# A nanobody against a SnoaL-like domain from Thermoplasmatales

The nanobody covers a patch of strands and loops, with a helix at one edge, on a SnoaL-like domain-containing protein from Thermoplasmatales. This surface mixes acidic, basic and nonpolar side chains.

Target sequence: MAFDREFFQRKFMEGWNNHETEELLELYSEDMVYKHQGEEPRIVRGKKQFKLYLKGLWNSIPDFEFKLLRTGWDGNTGFGEWIGKGTFQGQRYGHNKVAEPKIIEYEGVDVLILDSNSLIKEERAYYNMLDVIRQLQ

Starting nanobody: EVQLVESGGGLVQAGGSLGLSCSASGLTFSIYFMGWYRQAPGKQREFVARIVKNGATIYADTVKGRFTISRDNAKNTVYLQMNSLKPEDTAVYYCSSERQLEPPYWGQGTLVTVSS

Residues are numbered sequentially along each chain, without an antibody numbering scheme. All structures and effects described here come from computation, not from experiment. Each round mutates the incumbent, the best design so far, and is judged against it.

## Round 1: L101->I

L101->I in CDR3 ranks lower. The leucine lies against target F66, K67, I83 and K85, and its backbone hydrogen-bonds to K67. Isoleucine has the same volume but branches nearer the backbone, which may spoil the fit, and the variant cannot be placed reliably.

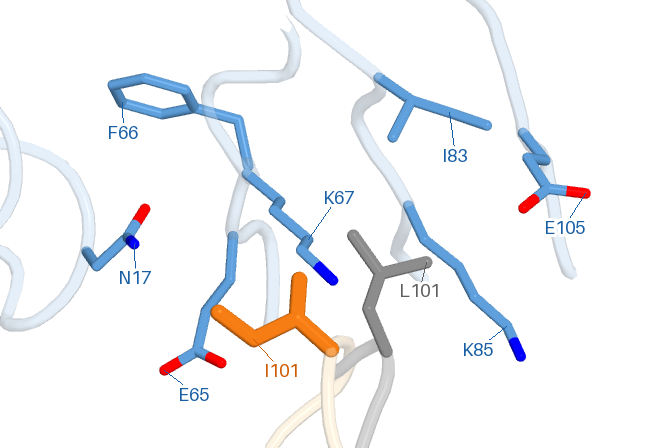
L101->I near target F66, K67, I83 and K85, with the old side chain gray, the new one orange and target residues blue. Throughout, dashed lines are the polar contacts of just the one model drawn; a bond that most other predictions lack is treated as absent in the text.

## Round 2: F33->Y and Y59->R

Together, F33->Y in CDR1 and Y59->R in CDR2 are strongly disfavored by the calculation. F33 rests on target D63 and E65, while Y59 only grazes target P101. No dependable binding mode emerges, and either the added hydroxyl or the new charge could be responsible.

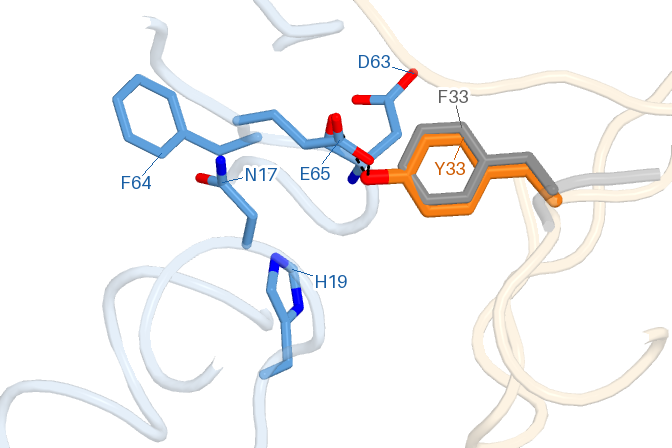
F33->Y near target D63 and E65.

## Round 3: R50->T and I58->H

The CDR2 pair R50->T and I58->H is predicted to weaken binding greatly. R50 forms a salt bridge with target D63 and a hydrogen bond to T87, and I58 covers target P62, D63, T87 and P101. Threonine is short and uncharged, and histidine is more polar than isoleucine. The modelled complex becomes uncertain, but the two effects cannot be separated.

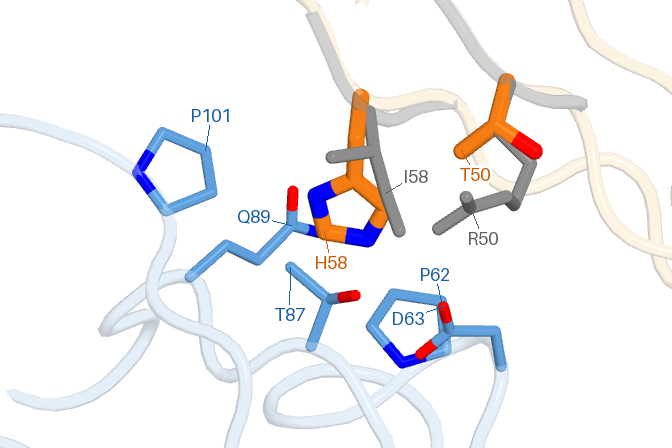
R50->T and I58->H, overlaid on the earlier pose near target P62, D63, T87 and P101.

## Round 4: R99->P

With R99->P in CDR3, the design ranks far lower. The arginine hydrogen-bonds to target N18 and pairs with target E65. Proline can do neither and also restricts the loop's backbone, which may explain why no convincing pose is found.

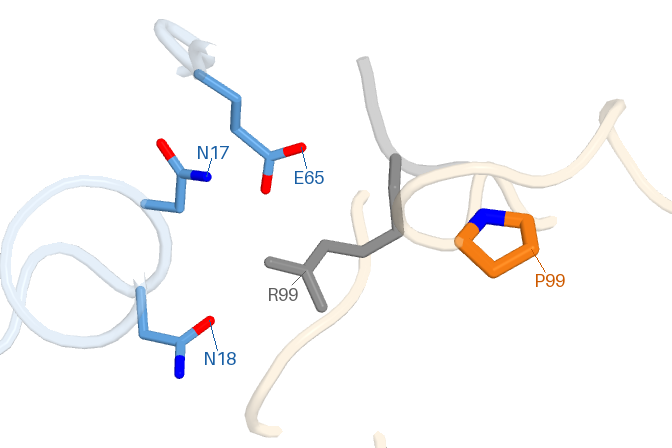
R99->P, overlaid on the earlier pose near target N18 and E65.

## Round 5: V52->T

V52->T in CDR2 is predicted to strengthen binding, and the variant becomes the incumbent. Threonine keeps valine's shape and its contacts with target P62 and D63, while the neighboring binder K53 gains a hydrogen bond to target N18. The hydroxyl may suit this polar edge or shift the loop, though its own contacts do not explain the gain.

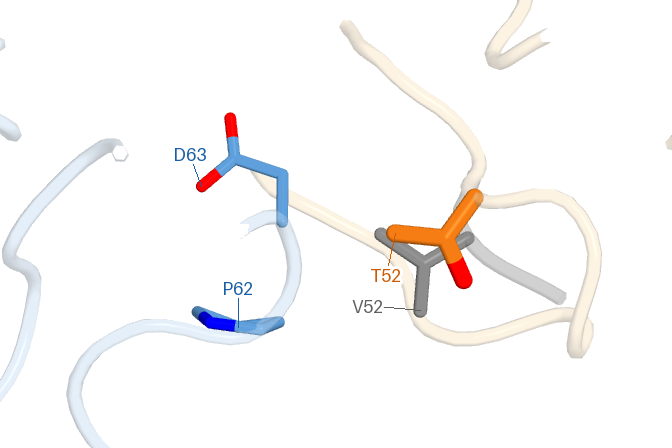
V52->T beside target P62 and D63.

## Round 6: R99->D

R99->D is predicted to bind much more weakly. Aspartate replaces the salt bridge to target E65 with a like charge near an acidic patch. Repulsion is a plausible reason that the variant finds no clear placement.

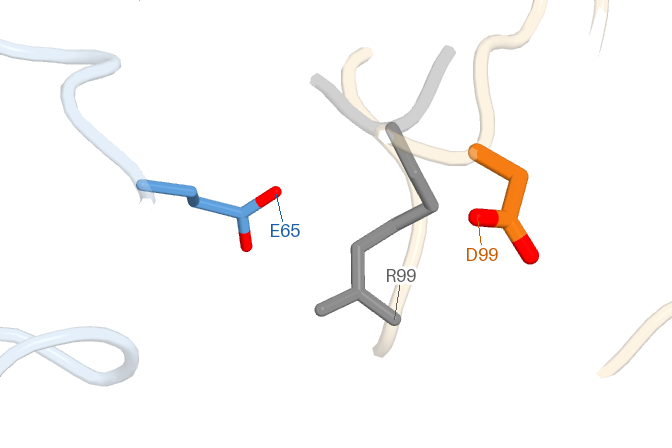
R99->D, overlaid on the earlier pose near target E65.

## Round 7: L101->N

The calculation strongly disfavors L101->N. In the incumbent, leucine touches target F66, K67, I83, K85 and E105. Asparagine has a similar outline but is polar, probably a poor match for I83 and the hydrocarbon stems of the lysines, and the pose is left unresolved.

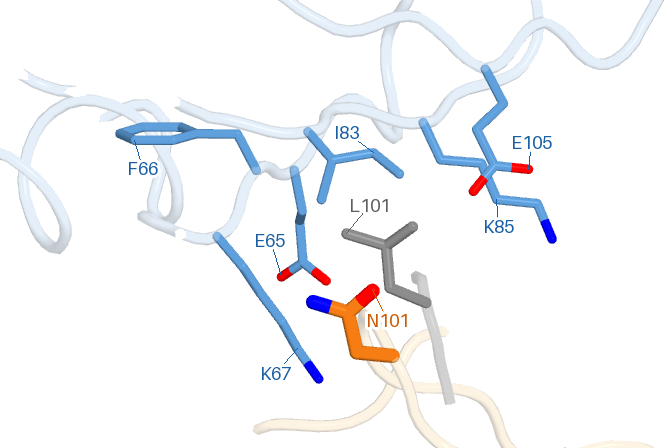
L101->N, overlaid on the earlier pose near target F66, K67, I83 and K85.

## Round 8: Q100->L

Q100->L in CDR3 is predicted to diminish binding sharply. The glutamine hydrogen-bonds to target D63, including its backbone, lies along target E65 and K85, and makes a backbone hydrogen bond to E65. Leucine's side chain offers no hydrogen bonds and has a different shape, and the model yields no trustworthy complex.

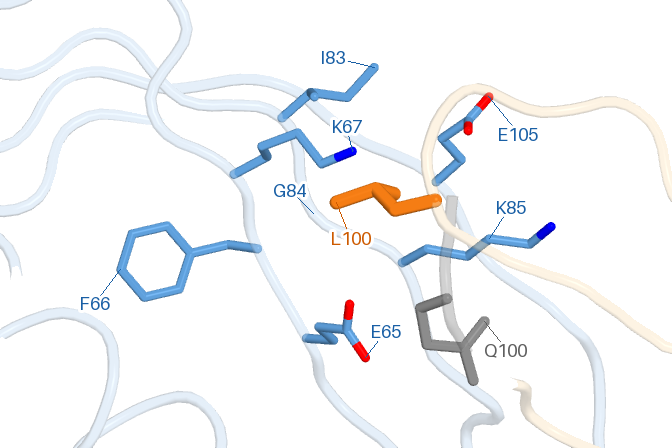
Q100->L with target E65, K67, I83 and K85.

## Round 9: L101->D and E102->L

Combining L101->D with E102->L ranks far lower. The pair puts a charge where leucine meets target I83 and its neighbors, and removes the salt bridge from binder E102 to target K67. Either change could account for the lack of a credible pose.

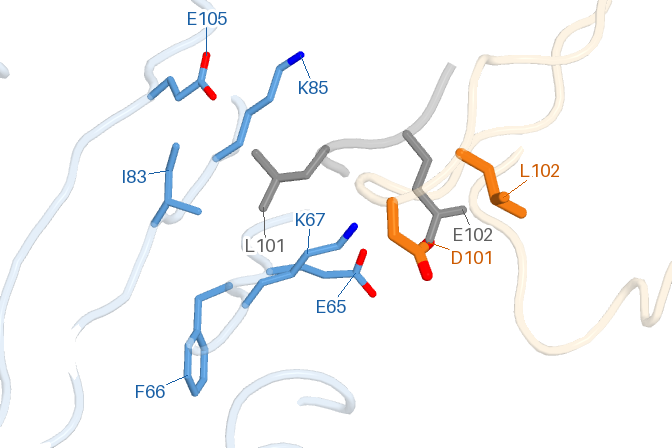
L101->D and E102->L, overlaid on the earlier pose near target K67, I83 and K85.

## Round 10: L101->F

L101->F is predicted to boost binding and is carried forward alongside T52. The ring retains target F66, K67, I83 and K85, and reaches G84 while giving up E105. A broad nonpolar face seems to cover these strands better than leucine does.

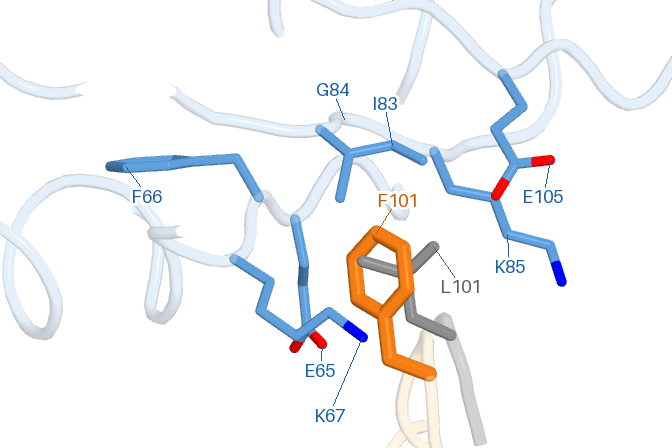
L101->F against target F66, K67, I83, G84 and K85.

## Round 11: F33->V

F33->V ranks far below the incumbent. Phenylalanine spans target D63 and E65, whereas valine scarcely reaches D63. Binder I58 also loses its contact with D63, suggesting that the short side chain loosens the packing around this aspartate.

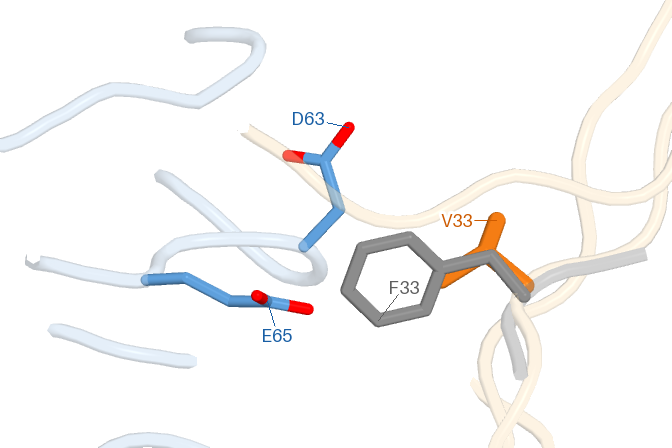
F33->V near target D63 and E65.

## Round 12: F33->M and R99->K

F33->M with R99->K is favored by the calculation, and both enter the incumbent. Methionine keeps contact with target D63 but not E65. Lysine has no persistent target partner, so the salt bridge to E65 disappears, as does the backbone hydrogen bond from binder Q100 to E65. These losses do not explain the improvement, and neither mutation can be credited alone.

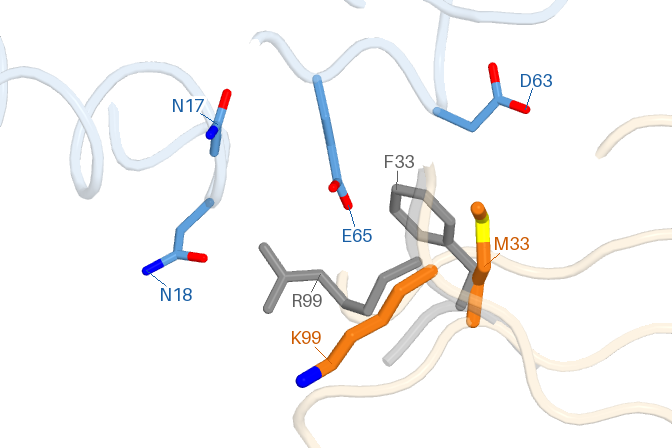
F33->M and R99->K near target N18, D63 and E65.

## Round 13: F101->T

F101->T is predicted to weaken binding substantially. The ring now spreads over target E65, F66, K67, I83, G84 and K85, and with threonine the placement becomes doubtful. Being small, polar and branched near the backbone, threonine combines features that appear unsuitable here.

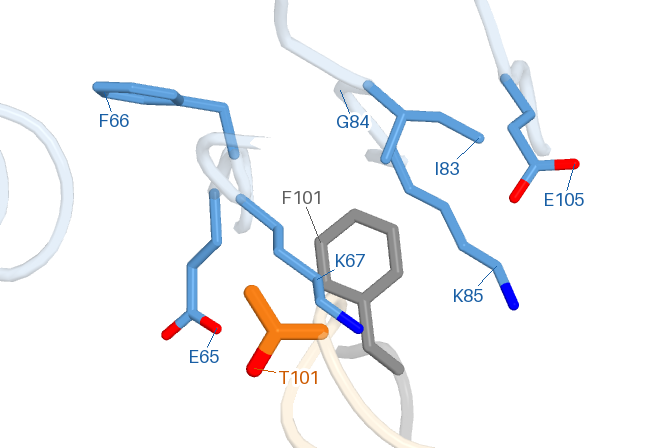
F101->T near target F66, K67, I83 and K85.

## Round 14: K99->R and Q100->M

K99->R with Q100->M ranks about level with the incumbent, which is retained. Like the lysine, the restored arginine holds no lasting target contact. Methionine trades glutamine's hydrogen bonds for packing against target D63, E65 and K85, and binder K53 gains a salt bridge to E65. The gains and losses may offset each other.

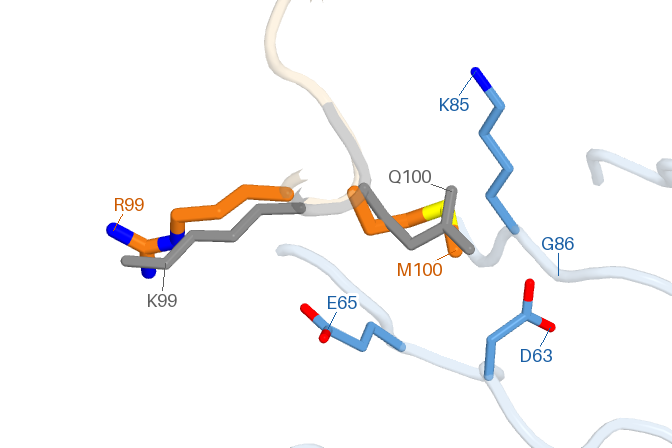
K99->R and Q100->M near target D63, E65 and K85.

## Round 15: A56->V and Q100->R

A56->V in CDR2, together with Q100->R, is heavily disfavored by the calculation. A56 only brushes target P62, while Q100 hydrogen-bonds to target D63. Valine might crowd the loop, or arginine might be too bulky or repelled by target K85. With no reliable pose, the cause stays open.

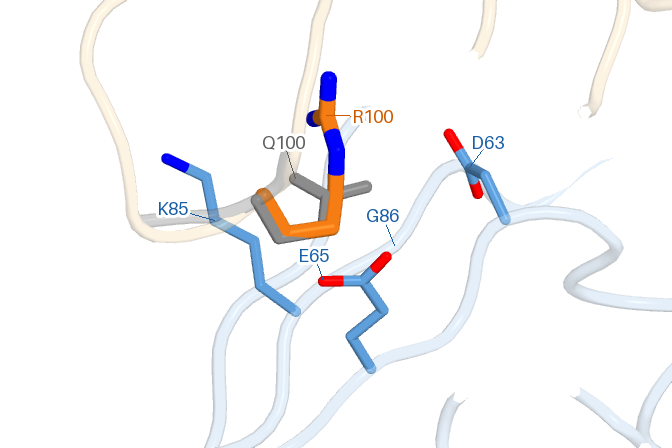
Q100->R near target D63, E65 and K85.

## Round 16: Q100->L

Tried on the present incumbent, Q100->L ranks lower, though by less than in round 8. Leucine touches target D63 and K85 and makes a backbone hydrogen bond to K85. However, it loses the hydrogen bonds to D63 and the contact with E65, and binder T52 slips off target P62. Its branched shape may fit this site poorly.

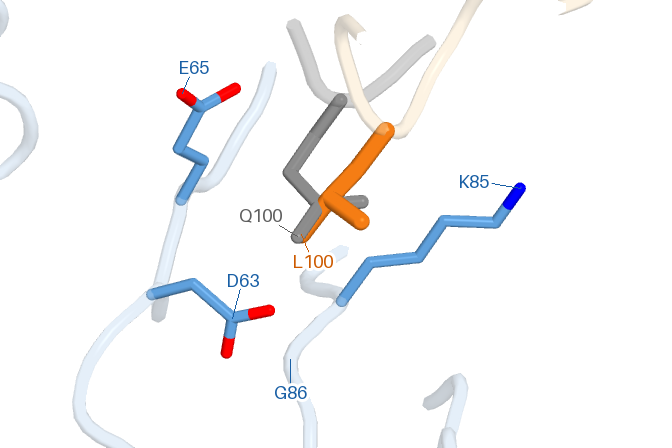
Q100->L near target D63, E65 and K85.

## Round 17: Q100->M

Q100->M alone leaves predicted binding essentially unchanged, and the incumbent keeps glutamine. Methionine lies along target D63, E65, K85 and G86. A flexible, unbranched chain can apparently make up for the lost hydrogen bonds through packing, where leucine cannot. The similar outcome in round 14 suggests that lysine and arginine are nearly interchangeable at binder position 99 in this setting.

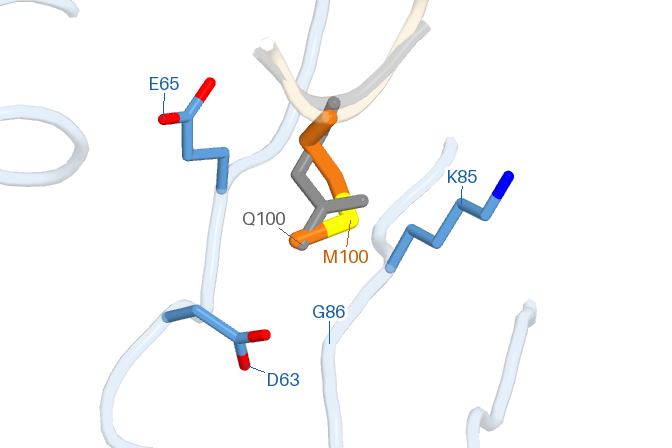
Q100->M near target D63, E65, K85 and G86.

## What the target asks of a binder

The best design is that of round 12, carrying F33->M, V52->T, R99->K and L101->F. It ranks far above the starting nanobody, with moderate confidence in its predicted interface.

Final nanobody: EVQLVESGGGLVQAGGSLGLSCSASGLTFSIYMMGWYRQAPGKQREFVARITKNGATIYADTVKGRFTISRDNAKNTVYLQMNSLKPEDTAVYYCSSEKQFEPPYWGQGTLVTVSS

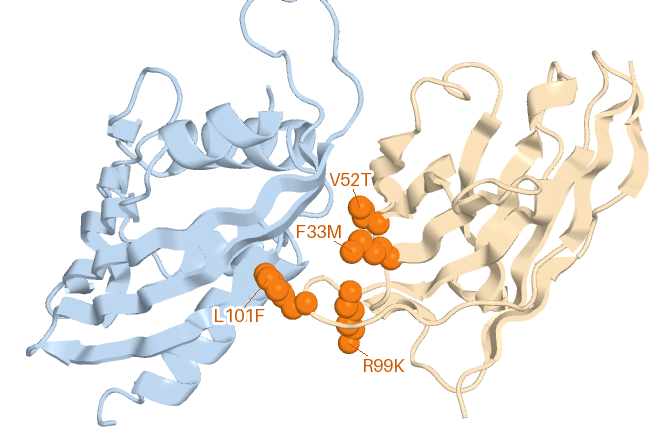
The final complex, with the target pale blue, the binder pale orange and the side chains that differ from the start as orange spheres.

The predictions favor an interface built around target D63 and the adjacent strands. Binder R50 supplies the countercharge to D63, while I58 and T52 pack against it and target P62. R50 and I58 are changed only together, so their separate importance is unknown. At binder position 33, methionine or phenylalanine reaches D63, whereas valine appears too short.

On the strands, the calculation prefers a large nonpolar side chain at binder position 101, with phenylalanine ahead of leucine. Polar residues and branching near the backbone are best avoided there. Position 100 is predicted to suit glutamine or methionine, both unbranched near the backbone and of similar reach, but not leucine. At position 99 the predictions favor lysine or arginine, even without a persistent salt bridge, and argue against aspartate and proline.